Designing an antibody Fv against a bacteriocin immunity protein

This site asks a binder to satisfy several kinds of chemistry at once: a strongly acidic stretch near the N-terminus, nonpolar side chains close by, and exposed backbone that needs hydrogen-bond partners. The target is a bacteriocin immunity protein from Actinomycetes, or possibly one domain of it.

Target sequence: MNIEIEDFIDVLNEGLKKYLKQNNYSVDKSFYDQLEKKLHHELSRPFNEQLFTPTQLLNNYVQKNLNSTLRLTPFDLGEEFRSTLLRWGVAKAKFLDE

Starting Fv: VH: QVQLVQSGAEVKKPGSSVKVSCKASGGSSIRDAISWVRQAPGQGLEWMGWIYLVHGTPNYAQKFQGRVIITADESSNTAYMELNSLKSEDTAVYYCAKHISERVESSGRRFWKLKVIWGQGTMVTVSS VL: DIVLTQTPLSLPVSLGDQASISCRSSQSLLQLRIPSSFHWYLQKPGQSPKLLIYKTSNRASGVPDRFSGSGSGTDFTLKISRVEAEDLGVYFCSQNVYNLPVTFGAGTKLELK

Binder residues are marked HC (heavy chain) or LC (light chain) and numbered sequentially along each chain; unmarked residues belong to the target. All structures and changes in binding here are predictions, not measurements. Each variant is made from the running best, initially the starting Fv.

Problem: Is the variant with HC I100->S and HC R103->S predicted to bind more tightly than the running best?

Solution: No, predicted binding is essentially unchanged, and the starting Fv stays. In CDR-H3, HC I100 only grazes N2, while HC R103 forms a salt bridge with E36. Neither serine makes a steady contact. HC R110 switches from E14 to E36, which may compensate.

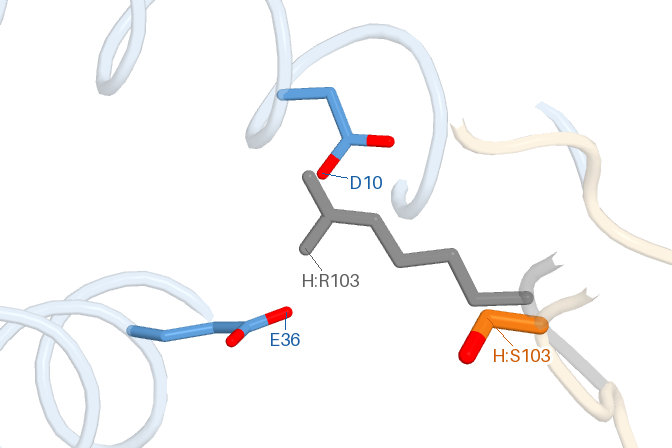
HC R103->S near D10 and E36, with the old side chain gray, the new one orange and target residues blue. Each close-up shows one of several predicted models, with close polar atoms joined by dashes; the discussion ignores those that don't recur across predictions.

Problem: Does HC I30->Y help or hurt?

Solution: It helps in the prediction and is carried forward. The CDR-H1 isoleucine rests against K37, whereas tyrosine also reaches H40. A broad ring plausibly covers the lysine's carbon chain and the histidine better.

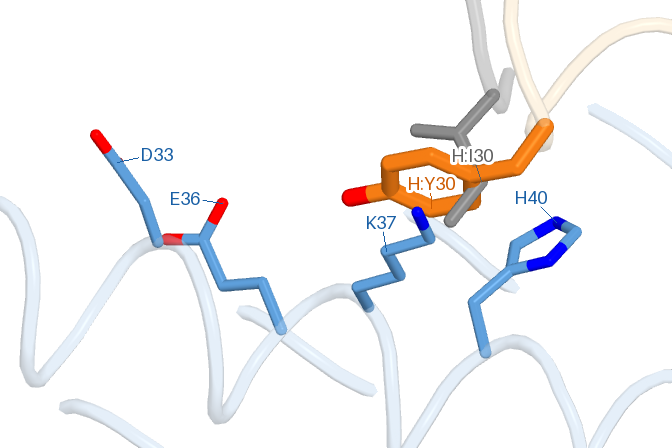
HC I30->Y with D33, E36, K37 and H40.

Problem: How does the variant with HC R31->K, HC S101->D and LC S37->T compare with the running best?

Solution: It falls far short in predicted affinity and is dropped. HC R31 pairs with E6 and E36, HC S101 touches E6, and LC S37 hydrogen-bonds to E4. The variant has no reliable modelled placement. Aspartate beside E6 could be repelled, but no mutation is isolated.

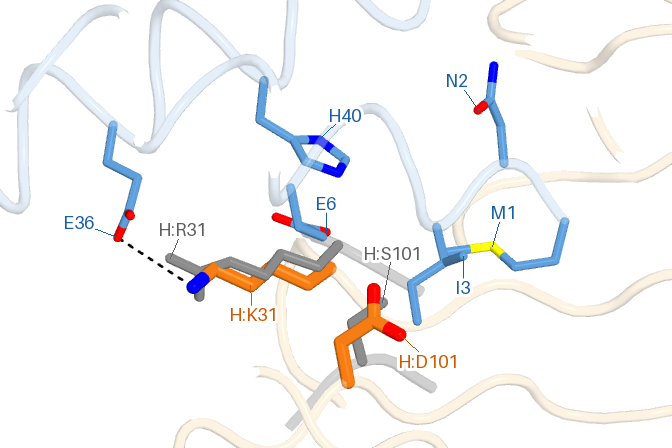
HC R31->K and HC S101->D with N2, E6, E36 and H40.

Problem: With LC V97->Y and LC N99->P, is tighter binding expected?

Solution: Yes, and the pair joins the running best. In CDR-L3, tyrosine brushes N2 where valine has no steady contact. Proline gives up asparagine's hydrogen bond to the R45 backbone and its contacts with P46 and F47, lying against F8 and A91 instead. The binder shifts, bringing HC W47 and HC W50 onto I3. Added nonpolar contact may outweigh the lost HC R31 salt bridges.

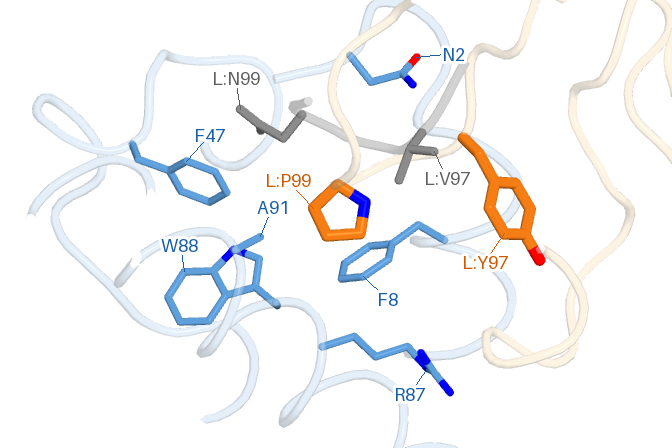
LC N99->P and LC V97->Y with N2, F8, F47 and A91, the old binder laid onto the new pose.

Problem: Do LC L32->F, LC P35->R and LC Y98->R help or hurt?

Solution: They hurt predicted binding greatly and are discarded. In CDR-L1, LC L32 contacts R87 and LC P35 grazes D7. LC Y98 nestles among M1, I5, F8, L43 and W88 and hydrogen-bonds to the L43 backbone. No dependable complex emerges. Putting a charge in that greasy pocket is a likely cause, though not the only candidate.

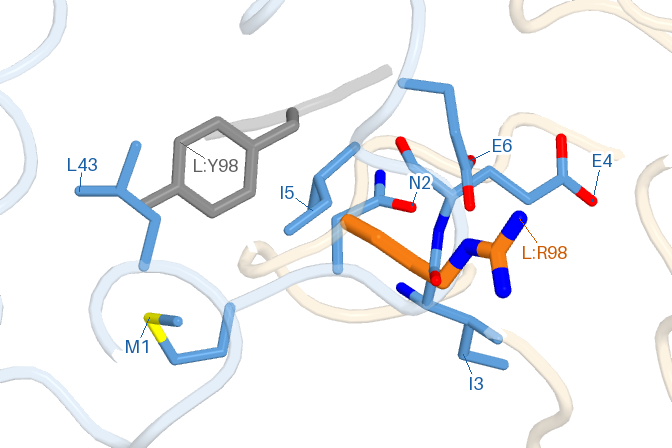
LC Y98->R with M1, I5 and L43, the variant laid onto the earlier design's pose.

Problem: Where does the variant with HC R103->N, LC Y98->A and LC L100->D stand against the running best?

Solution: Its computed affinity is lower, so it is set aside. Asparagine loses the HC R103 salt bridges to D10 and E36. Alanine still touches N2 and F8 but not I5, L43 or W88. Aspartate keeps leucine's backbone hydrogen bond to N2. Since an earlier variant tolerates losing HC R103, the underfilled pocket is a stronger suspect.

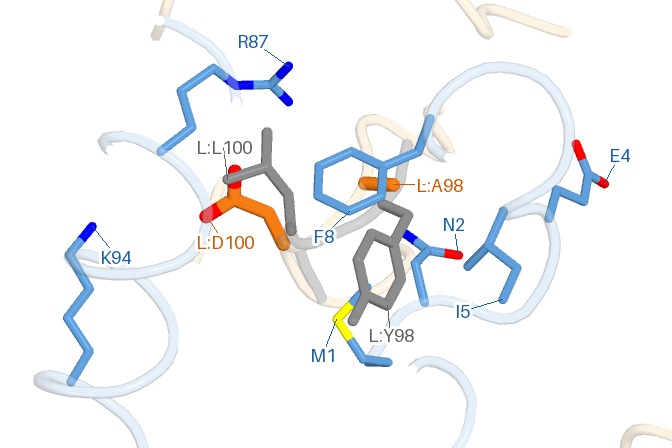
LC Y98->A and LC L100->D with N2, I5, F8 and R87.

Problem: Is binding predicted to tighten with HC S101->Y, LC P99->Q and LC L100->R?

Solution: Yes, and all three are carried forward. Tyrosine stays against E6 but hydrogen-bonds to E4 instead. Glutamine leaves proline's F8 and A91 contacts to lie along P46 and F47, its amide bonding to the R45 and F47 backbone. Arginine hydrogen-bonds to N2, as leucine's backbone did. In the shifted pose, the LC S28 and LC L30 backbones also bond to N2. The credit cannot be divided.

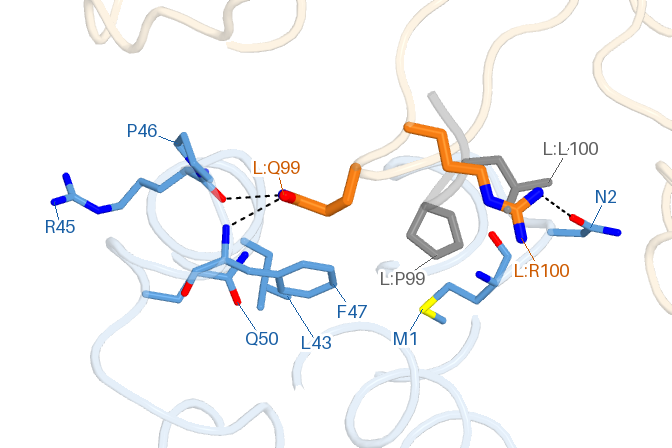
LC P99->Q and LC L100->R with N2, R45, P46 and F47, the old binder laid onto the new pose.

Problem: Do HC Y101->G, HC R109->I and LC Q99->R help or hurt?

Solution: They hurt badly in the model and are not kept. Glycine removes the ring contacting E4 and E6, isoleucine cannot replace the salt bridge to E80, and arginine replaces the amide bonded to the R45 and F47 backbone. With no trustworthy pose, the cause remains uncertain.

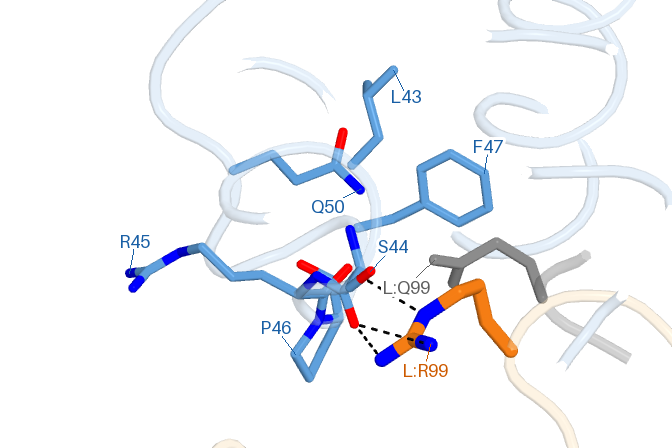
LC Q99->R with R45, P46, F47 and Q50.

Problem: How does the variant with HC Y30->L and LC L29->F compare in affinity?

Solution: It is predicted to fall well below the running best, which stands. Leucine retains tyrosine's contacts with K37 and H40 but loses E36. The phenylalanine has no steady contact where LC L29 brushes N2. The binder shifts and LC S28 releases N2, so either the lost ring or a disturbed CDR-L1 could be responsible.

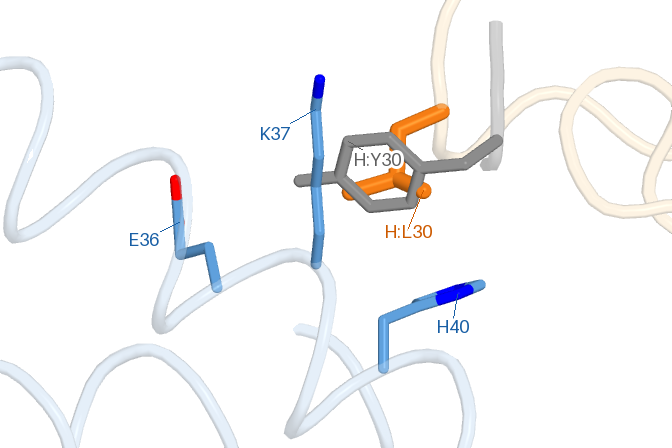
HC Y30->L with E36, K37 and H40.

Problem: Should HC W112->R with LC Q99->V bind more tightly?

Solution: No; predicted binding is much weaker, and the pair is dropped. In CDR-H3, tryptophan covers E6 and D10 and hydrogen-bonds to D10; arginine instead forms salt bridges with D10 and E36. Valine touches F47, but its side chain cannot make glutamine's hydrogen bonds. The pose moves and CDR-L1 loses its bonds to N2. Extra charge pairing apparently cannot repay these losses.

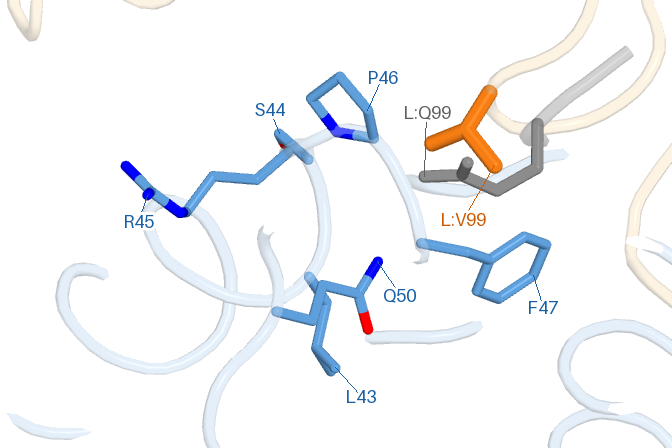
LC Q99->V with R45, P46 and F47.

Problem: Do HC Y30->R and HC Y101->K help or hurt?

Solution: They hurt computed binding severely, leaving the running best unchanged. Arginine abandons E36, K37 and H40 and merely skims D33. Lysine replaces ring contact with salt bridges to E4 and E6. The binder shifts, and HC N59 loses S44 and P46. Close fit seems to matter more here than opposite charge.

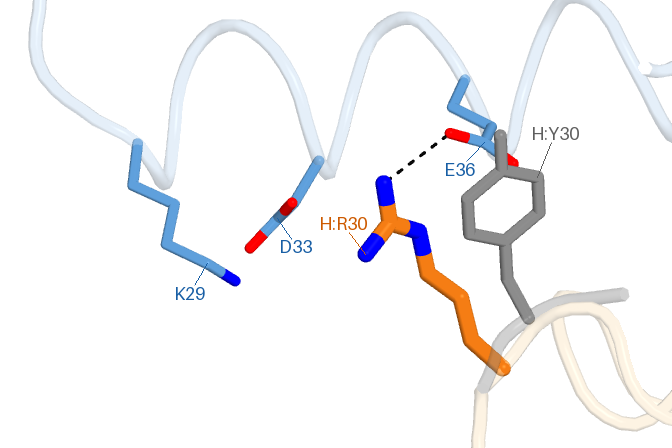
HC Y30->R with K29, D33 and E36, the old binder laid onto the new pose.

Problem: How do HC N59->D and LC L29->Q fare against the running best?

Solution: They fall far short in the prediction and are discarded. In CDR-H2, asparagine hydrogen-bonds to the S44 backbone and touches P46. Aspartate, lacking the amide donor, has no steady contact, and neither does glutamine where LC L29 brushes N2. The pose shifts and LC S28 loses N2, so both mutations are suspects.

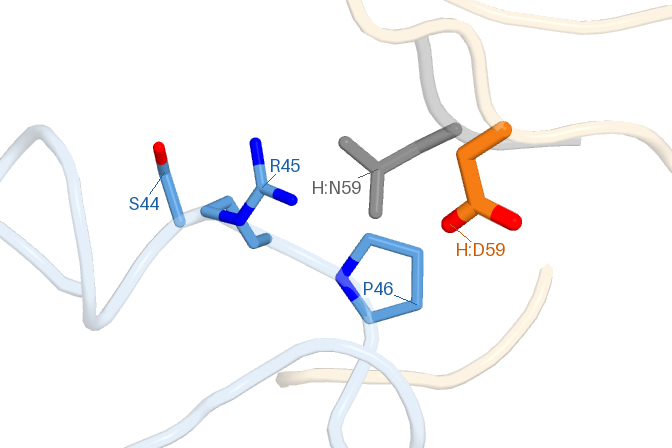
HC N59->D with S44, R45 and P46.

Problem: Is the variant with HC Y30->F and LC I34->L expected to bind more tightly?

Solution: Yes, and it becomes the running best. Phenylalanine keeps tyrosine's contacts with E36, K37 and H40, suggesting that the hydroxyl is dispensable. In CDR-L1, leucine meets D7 just as isoleucine does. These unchanged contacts do not explain the gain.

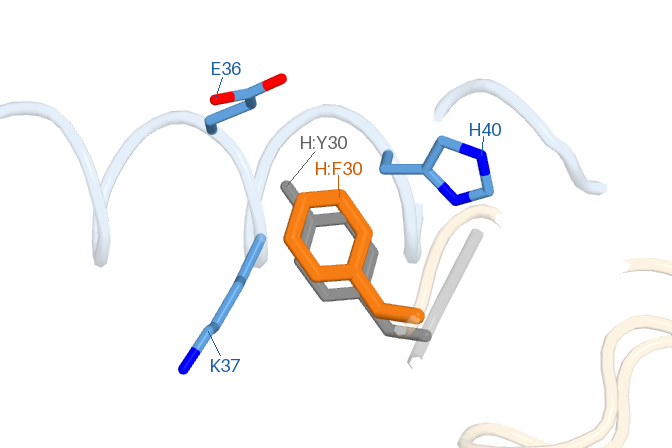
HC Y30->F with E36, K37 and H40.

Problem: Do LC L29->F and LC Q99->N help or hurt?

Solution: They hurt predicted binding heavily and are not kept. The shorter asparagine preserves glutamine's contacts with R45, P46 and F47. Phenylalanine again lacks leucine's light touch on N2, and in the shifted pose LC S28 and LC L30 release that residue. This recurring pattern points toward LC L29->F without isolating it.

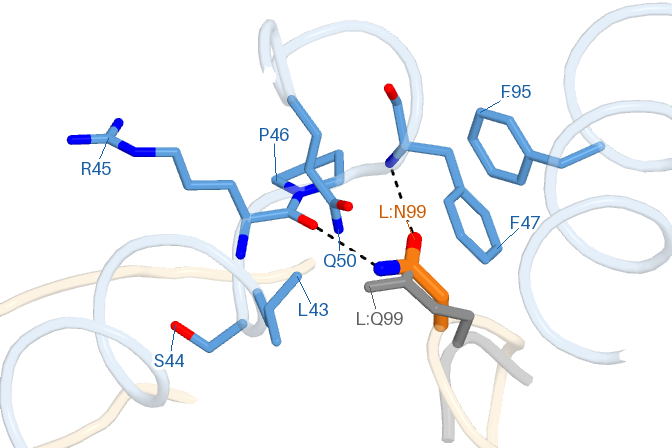
LC Q99->N with R45, P46, F47 and Q50.

Problem: How does LC S28->D compare with the running best?

Solution: Its predicted affinity is far lower, and serine stays. The serine's backbone hydrogen-bonds to N2, whereas aspartate makes no steady contact. The binder moves, LC L30 loses N2 and LC L34 leaves D7. Because the lost bonds use backbone, the effect is probably indirect, through loop shape or repulsion from the acidic surface.

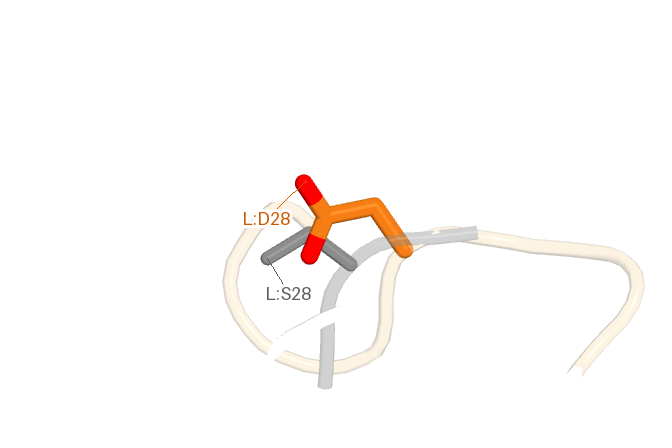
LC S28->D, with no target residue close enough to be drawn.

The best design overall carries HC I30->F, HC S101->Y, LC I34->L, LC V97->Y, LC N99->Q and LC L100->R. It has a confidently modelled interface and is predicted to bind far better than the start.

Final Fv: VH: QVQLVQSGAEVKKPGSSVKVSCKASGGSSFRDAISWVRQAPGQGLEWMGWIYLVHGTPNYAQKFQGRVIITADESSNTAYMELNSLKSEDTAVYYCAKHIYERVESSGRRFWKLKVIWGQGTMVTVSS VL: DIVLTQTPLSLPVSLGDQASISCRSSQSLLQLRLPSSFHWYLQKPGQSPKLLIYKTSNRASGVPDRFSGSGSGTDFTLKISRVEAEDLGVYFCSQNYYQRPVTFGAGTKLELK

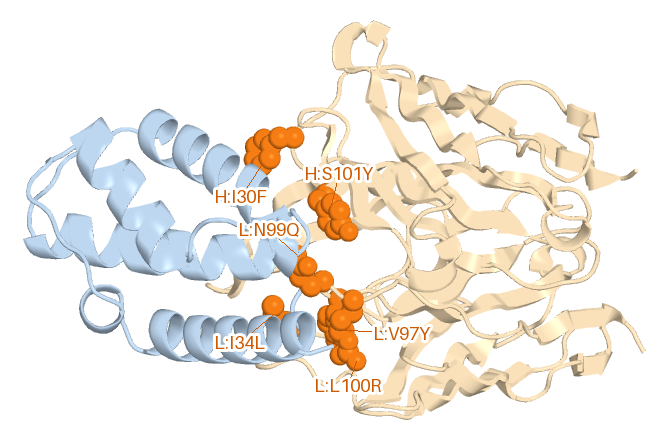
The final complex, with the target pale blue, the binder pale orange and side chains that differ from the start as orange spheres.

The predictions favor aromatic rings at HC 30 against E36, K37 and H40, at HC 101 and HC 112 along E6 and D10, and at LC 98 among I5, F8, L43 and F47. They favor neutral amides facing the exposed S44 to F47 backbone: asparagine at HC 59 and glutamine at LC 99. Around N2 and I3, they favor tyrosine at LC 97, arginine at LC 100, and an undisturbed LC S28, LC L29 and LC L30.

Most of these preferences are inferred from combined mutations. They argue against acids at LC 28 or HC 59, shrinking or charging LC 98, and trading well-seated rings for positive charges merely because the target is acidic.